Editing a nanobody against an Enterococcus DUF3173 protein

A methionine at the end of a helix, just before a glycine and a tyrosine, offers a greasy side chain and a short run of backbone to hydrogen-bond with. It belongs to our target, a DUF3173 domain-containing protein from Enterococcus, and the binder is a nanobody. All structures and outcomes here are computed predictions, with nothing measured in an assay.

Target sequence: MLTISVDDLVKMGYPKQTAQNIYKQVRYNLVADGYNIYKNKQIRQVPTKAVEKVLGYSLSGDTEGEKNAQN

Starting nanobody: QVQLVESGGGSVQPGESLRLSCQASGRADTLTYMAWYRQAPGKQRELVARIIADRFISYGDSAWGRFTISRDNTRNTVYLQMTSLNVEDTAVYYCNGRTHPLPGFPGAENYWGRGTQVTVSS

Predicted complex (target, then binder):
């Protein structure tokens, strides 16, 4: 999956307000990085990698923080 | 409250396949993160595979290309299809379910099964 919506964040276990705040931060970061298409509030999906940057957590690939389960 | 019960373990020869099942009961629909871990004697428990929100799949280095995780929410069951097994895959395999992928997230719950033994030997 290359993009993530607010609903996807809710399905991951984030409360709705938190998911909305994460999504807004991701859009903000993308616009700040020069991706002006994300000024359009009709866009309801953002790149997964941009979300991972805000979360500090990988959704695919690198699982460094999961390699040794916490008991 | 959730209970996780693994099954499908057993003894096989190198190169053979096994499918593990993890049956979840109780409030299983709250488990947004499902994973398989394994622990060989004298080793730390390690991630084999996990699935988040029924969409985001990741594999541990030892499993990549050989194992497949899948989830059937109508049966509240998570599977691990293991192929091309070798002796180094011998371990107790544990099912893990969490209500959030971050274990320190406020209110997050974390559940473990008792494990199922997989033994690969000639």
């Amino acid at each position: 999956m290359l993009t993530i919506s607010v609903d996807d964040l809710v399905k991951m276990g984030y409360p709705k307000q938190t998911a909305q705040n994460i999504y807004k931060q991701v859009r903000y970061n993308l616009v700040a990085d020069g991706y002006n298409i994300y000024k359009n509030k009709q866009i309801r999906q953002v790149p997964t990698k941009a979300v991972e940057k805000v979360l500090g957590y990988s959704l695919s690939g690198d699982t460094e923080g999961e390699k040794n389960a916490q008991n | 409250q959730v209970q996780l019960v693994e099954s499908g373990g057993g003894s096989v020869q190198p190169g053979e396949s096994l499918r593990l099942s993890c049956q979840a009961s109780g409030r299983a629909d709250t488990l947004t993160y499902m994973a398989w871990y394994r622990q060989a004697p004298g080793k730390q428990r390690e991630l084999v595979a996990r699935i988040i929100a029924d969409r985001f799949i990741s594999y541990g280095d030892s499993a990549w290309g050989r194992f497949t995780i899948s989830r059937d929410n109508t049966r509240n069951t998570v599977y691990l299809q293991m192929t091309s097994l070798n002796v180094e895959d011998t371990a107790v395999y544990y099912c893990n379910g969490r209500t959030h992928p971050l274990p320190g997230f406020p209110g997050a719950e974390n559940y473990w099964g008792r494990g199922t033994q997989v033994t690969v030997s000639s």

Numbering is sequential along each chain, not an antibody scheme. The methionine is target M12, and at the start all three CDRs reach it. CDR2 also meets the target's N-terminus, while the framework lies against its C-terminal tail. Each round edits the best nanobody so far, which I call the reference.

A53H/H100M is worth a look, because it is predicted to impair binding. In the reference, A53 of CDR2 tucks against target K11 and M12, and H100 of CDR3 rests on target G13 and Y14. The variant has no reliable pose. Histidine may crowd the alanine's spot, or methionine may replace a flat ring poorly. The starting design stays the reference.

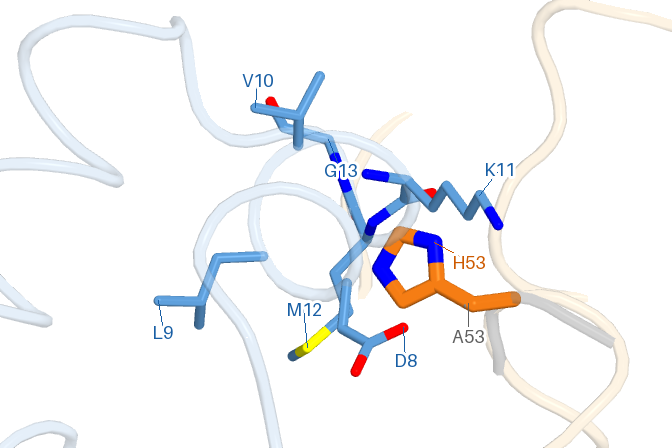
A53H overlaid on the reference pose near target K11 and M12, with the old side chain gray, the new one orange and target residues blue. Throughout, dashed lines are the polar contacts of just the one model drawn; the description keeps to bonds found in a majority of the models.

T32S/P101L on the target: probable large improvement, by prediction. In CDR1, T32 hydrogen-bonded to the backbone of target M12; the smaller S32 bonds to the K11 and G13 backbone instead, still packing on M12. In CDR3, L101 keeps proline's contacts with target M12 and Y57, adds Y14, and makes a backbone-to-backbone hydrogen bond with M12, plausibly through the amide NH that proline lacks. Binder F56 now reaches M12 too. The edits share the credit, and this becomes the reference.

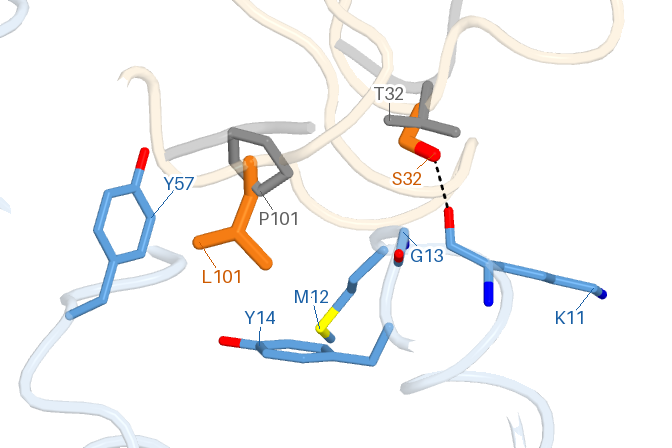
T32S/P101L with target K11, M12, G13, Y14 and Y57.

Consider F56V/S58Y, which is predicted to worsen binding greatly. F56 in CDR2 covers the hydrophobic target residues I4, M12 and L59, whereas binder S58 only grazes target S60 and G61. No dependable pose emerges. Valine is probably too short to span that patch, though the bulky tyrosine may also interfere.

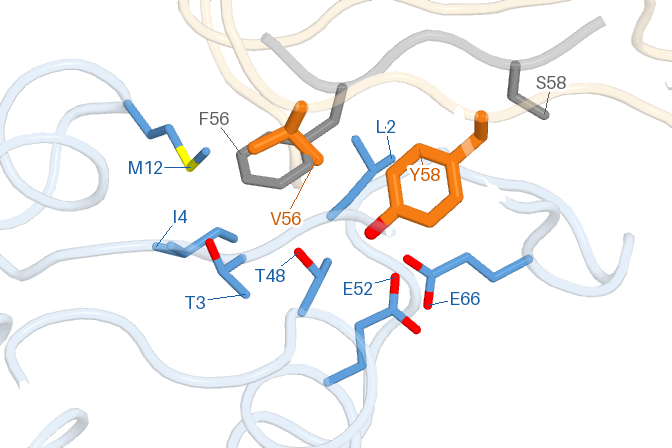
F56V/S58Y with target I4, M12 and their surroundings.

Next is L101P/F105L, and predicted affinity falls sharply. The model cannot place this variant with confidence. Proline removes the NH at 101, and leucine replaces a CDR3 ring that lay on target Y14 and P15. Either loss could matter, and we keep the reference.

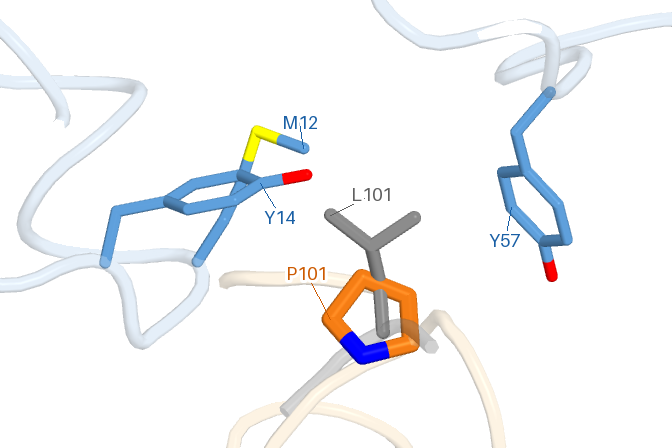
L101P with target M12, Y14 and Y57.

S32R/L101R is worth a look, because it badly impairs predicted binding. Both positions pack on target M12 in the reference, and the variant's pose is uncertain. Two long, charged side chains seem ill suited to closing around a methionine.

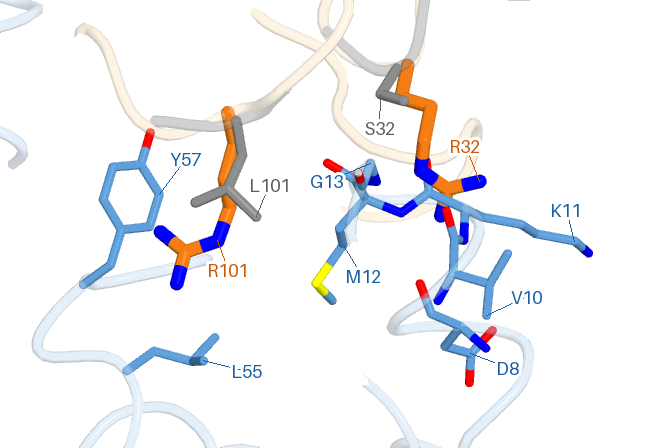
S32R/L101R overlaid on the reference pose near target K11, M12 and Y57.

R55S/L102Y on the target: probable severe impairment, as modelled. R55 in CDR2 forms a salt bridge with target D8 and a hydrogen bond to the T3 backbone, while L102 in CDR3 leans on target Y57. There is no trustworthy new pose, but serine has neither arginine's charge nor its reach, and tyrosine may fit awkwardly beside Y57.

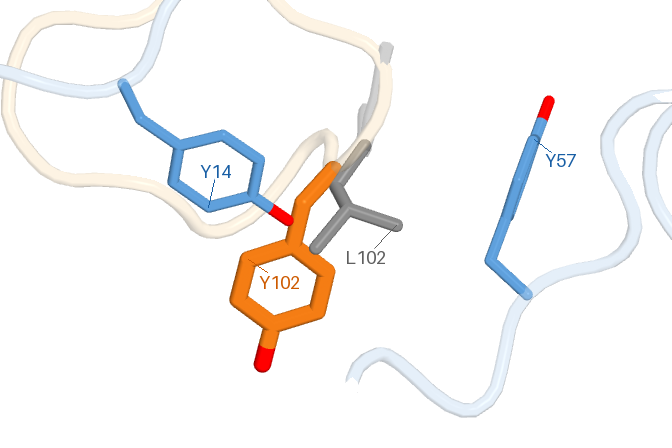
L102Y overlaid on the reference pose beside target Y14 and Y57.

Consider L101R/P103A, which the model expects to bind much worse. Again the placement is unreliable, and again a charge replaces the leucine among target M12, Y14 and Y57. Binder P103 only brushes target Q70, but it may stiffen CDR3, so I cannot blame arginine alone.

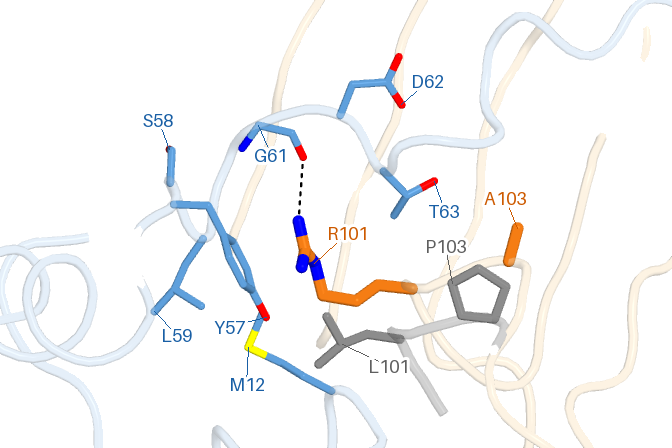
L101R/P103A with target M12, Y57 and L59.

With Y33H/T99A, predicted affinity drops steeply. Y33 in CDR1 packs on and hydrogen-bonds to target E66, while T99 in CDR3 hardly meets M12 and G13. The variant finds no convincing pose. Histidine may be too short to reach the glutamate, or T99 may help shape its loop.

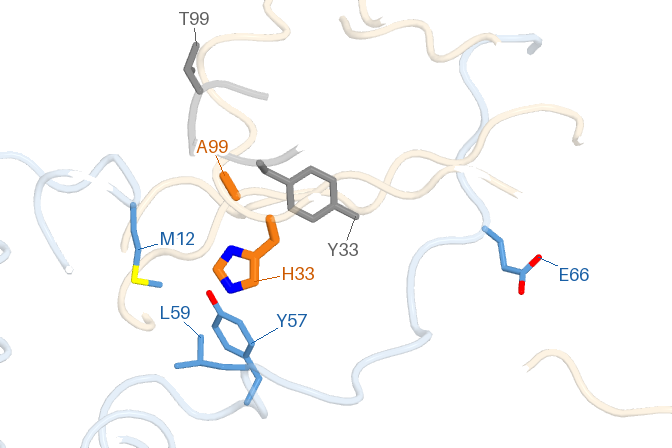
Y33H/T99A with target M12, Y57, L59 and E66.

R55K/S58A is worth a look, because it improves predicted binding. K55 preserves the salt bridge to target D8 and the bond to the T3 backbone, although arginine's packing on D8 goes. A58, like the serine, barely reaches the target, now at G61 and T63. Elsewhere, binder L47, R50 and W112 gain packing on target T63, E66 and A69 respectively, while binder A53 leaves M12. The gain may come from this resettling, since the edited side chains explain little. This is the new reference.

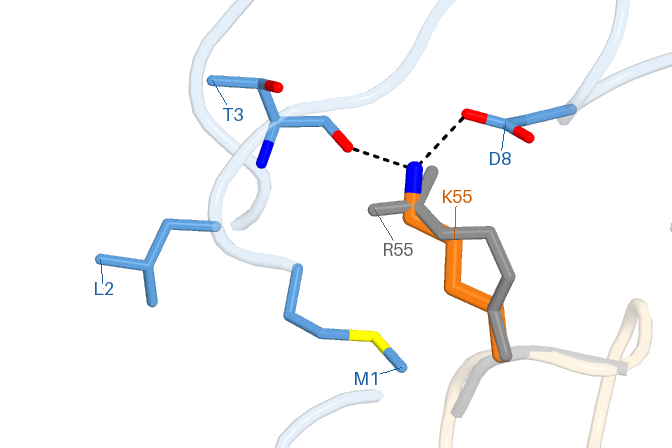
R55K with target L2, T3 and D8.

S32T/H100T on the target: a large predicted impairment. The reference has S32 bonded to the backbone of target K11 and G13, with H100 lying on G13 and Y14. The variant cannot be docked with any assurance. Branched threonines may sit poorly against this stretch of backbone, and the histidine ring is lost as well.

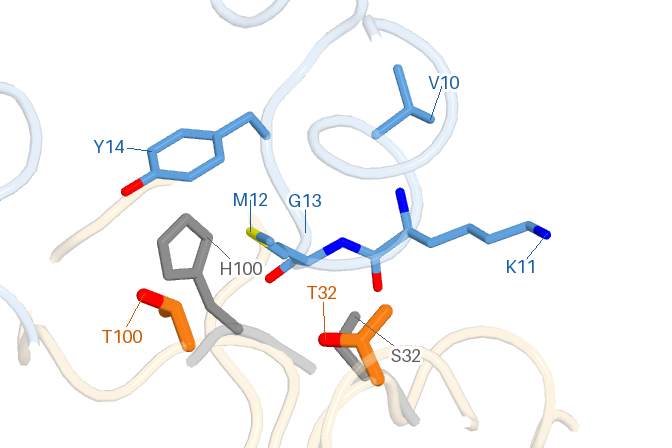
S32T/H100T overlaid on the reference pose along target K11 to Y14.

Consider L102K/G104D, both in CDR3, which tends to improve binding in the predictions. K102 packs on target Y57 as leucine did, and adds a hydrogen bond to the backbone of target L55. That suits lysine, with its greasy stem and polar tip. Binder L101 also gains a backbone hydrogen bond to Y57. Neither glycine nor aspartate at 104 makes a lasting target contact, so that edit's share is unknown. Both carry forward into the reference.

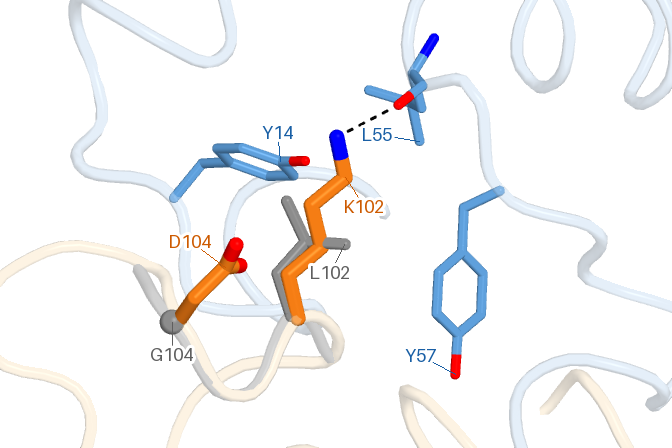
L102K/G104D with target Y14, L55 and Y57.

Now F56Q/N110L, for which predicted affinity is far lower. F56 by now covers target L2, I4, M12 and L59, and N110 in CDR3 packs on target N71 and bonds to its backbone. No credible pose results. The pair puts a polar group on a hydrophobic patch and removes a hydrogen-bonding side chain, and either could be costly.

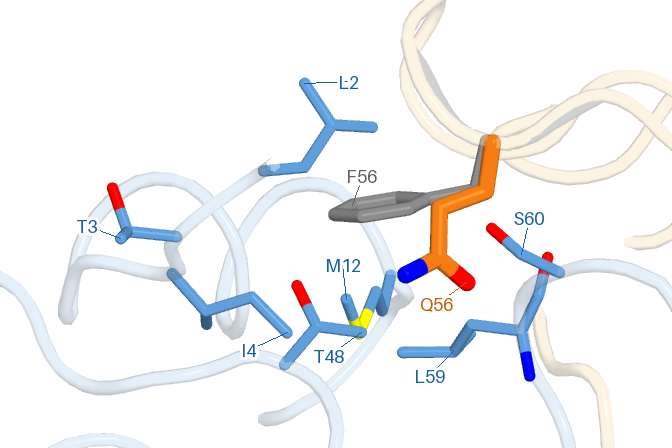
F56Q overlaid on the reference pose among target L2, I4, M12 and L59.

R50G/I52L is worth a look, because it is expected to weaken binding severely. R50 in CDR2 salt-bridges target E66 and bonds to the backbone of target S58 and L59, while binder I52 packs on Y57 and L59. The new pose is unresolved. Glycine can supply none of arginine's side-chain interactions, which makes it my main suspect.

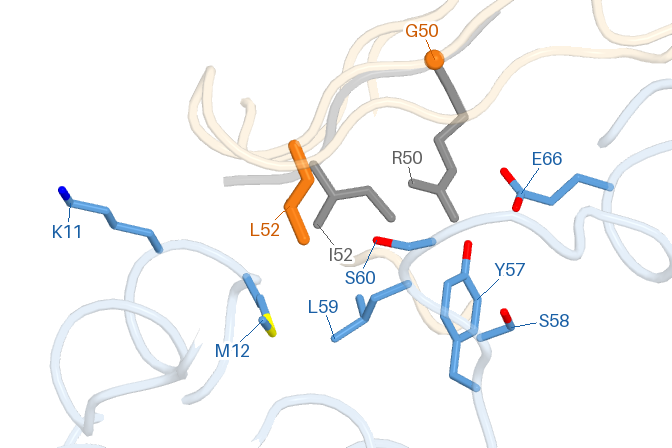
R50G/I52L overlaid on the reference pose near target Y57, S58, L59 and E66.

K55Y/F56Y on the target: probable major impairment, by calculation. Y55 packs on target M1, giving up lysine's D8 salt bridge, T3 hydrogen bond and L2 contact. Y56 still covers I4, M12 and L59, trading L2 for M1. Binder Y37 gains a bond to the target E66 backbone, but binder L47 loses its backbone bond with K67, and I52 leaves L59. The missing charge is a plausible cause, though the hydroxyl at 56 may contribute.

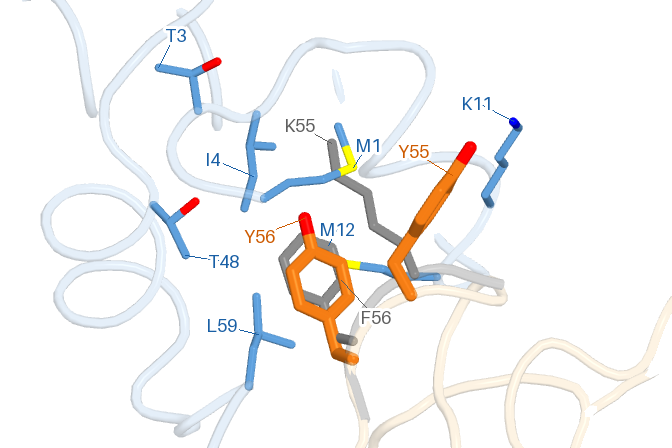
K55Y/F56Y with target M1, T3, I4, M12 and L59.

Consider A58G/T99I, which is modelled as binding far worse. Binder A58 only skims target G61 and T63, and T99 skims M12 and G13. With no firm pose for the variant, contacts do not explain the result; a change in the nanobody's own shape is possible.

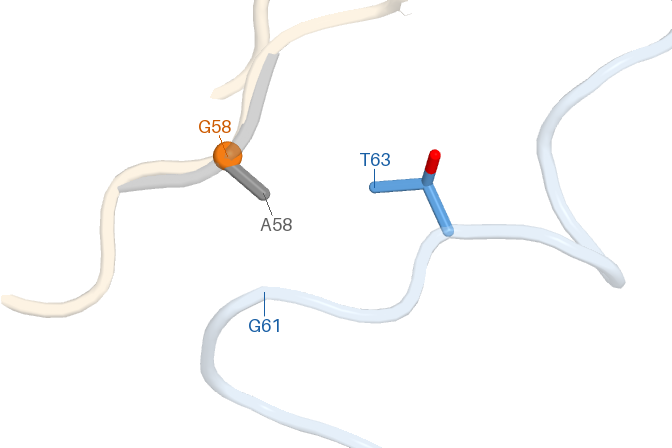
A58G overlaid on the reference pose near target G61 and T63.

For I52L/F56Y, predicted affinity declines heavily, and the pose is in doubt. Both edits look conservative, yet both alter side chains that pack on target L59. Shifted branching and an added hydroxyl may be more than this hydrophobic surface tolerates.

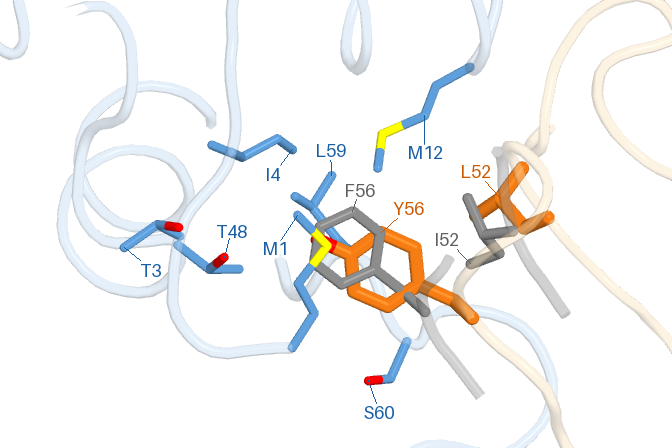
I52L/F56Y with target I4, M12 and L59.

S32T/L101P is worth a look, because it strongly impairs predicted binding. It undoes the earlier pair. T32 bonds to the target M12 backbone instead of K11 and G13. P101 still packs on M12 and Y57, but loses Y14 and both backbone hydrogen bonds. Binder A53 regains M12, while F56 leaves it and I52 leaves Y57 and L59. This supports S32 and L101 as a pair without separating them.

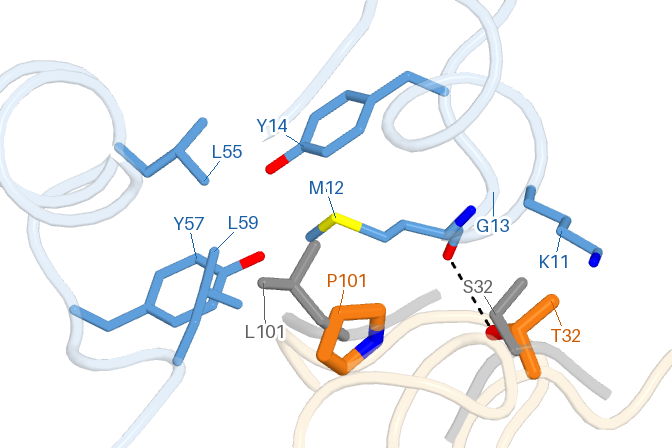
S32T/L101P with target K11, M12, G13, Y14 and Y57.

A58N/L101W on the target: probable large impairment, in the model. W101 keeps the backbone bond with target M12, hydrogen-bonds to Y14, and extends its packing to target L55, S58 and L59, but loses the bond to Y57. N58 remains marginal, near target L59 to G61. Binder A53 regains M12, yet framework Y37 loses target A69, and L47 loses T63 and K67. Bulk at either edit may shift the nanobody, buying local contact at the framework's expense.

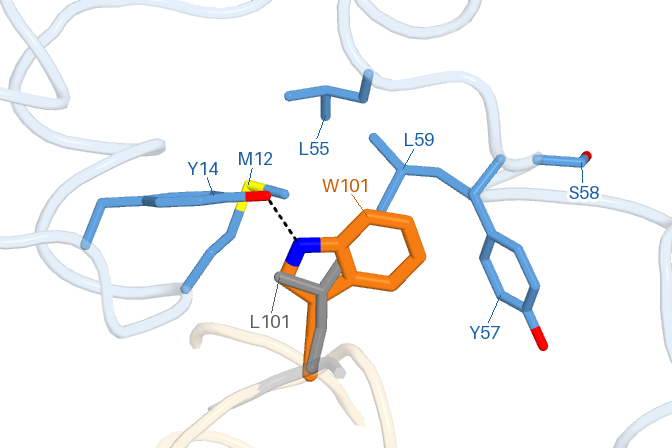
L101W with target M12, Y14, L55, Y57, S58 and L59.

The best design is therefore the reference reached with L102K/G104D. It carries T32S/R55K/S58A/P101L/L102K/G104D, has a confidently modelled interface, and is predicted to bind far better than the start.

Final nanobody: QVQLVESGGGSVQPGESLRLSCQASGRADTLSYMAWYRQAPGKQRELVARIIADKFIAYGDSAWGRFTISRDNTRNTVYLQMTSLNVEDTAVYYCNGRTHLKPDFPGAENYWGRGTQVTVSS

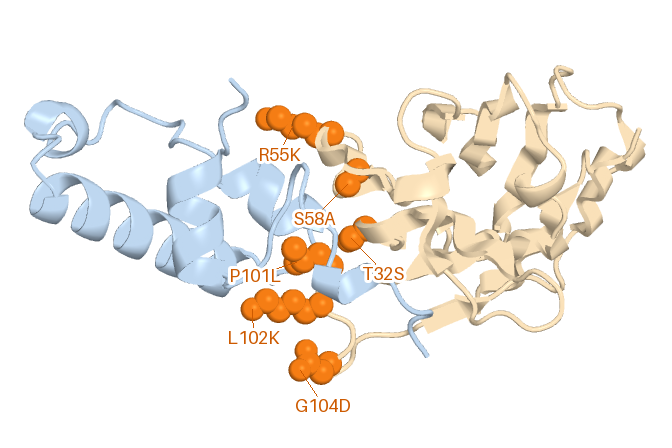
The final complex, target pale blue and binder pale orange, with side chains that differ from the start as orange spheres.

The predictions favor a binder that surrounds target M12 and hydrogen-bonds to the backbone around it. That means a small hydroxyl at binder 32, a medium hydrophobic residue with a free NH at 101, and phenylalanine at 56, with I52 beside it on target L59. They favor positive charges at 55 and 50 for target D8 and E66, tyrosine at 33 for E66, and lysine at 102 to lie on target Y57 and reach the L55 backbone. The rings at 100 and 105 are worth keeping against target Y14, as are alanines at 53 and 58 and the framework's hold on the tail.

They disfavor proline, arginine or tryptophan at 101, smaller or more polar residues at 56, and loss of either salt bridge. Every edit came with a partner, so each of these preferences is an inference from pairs.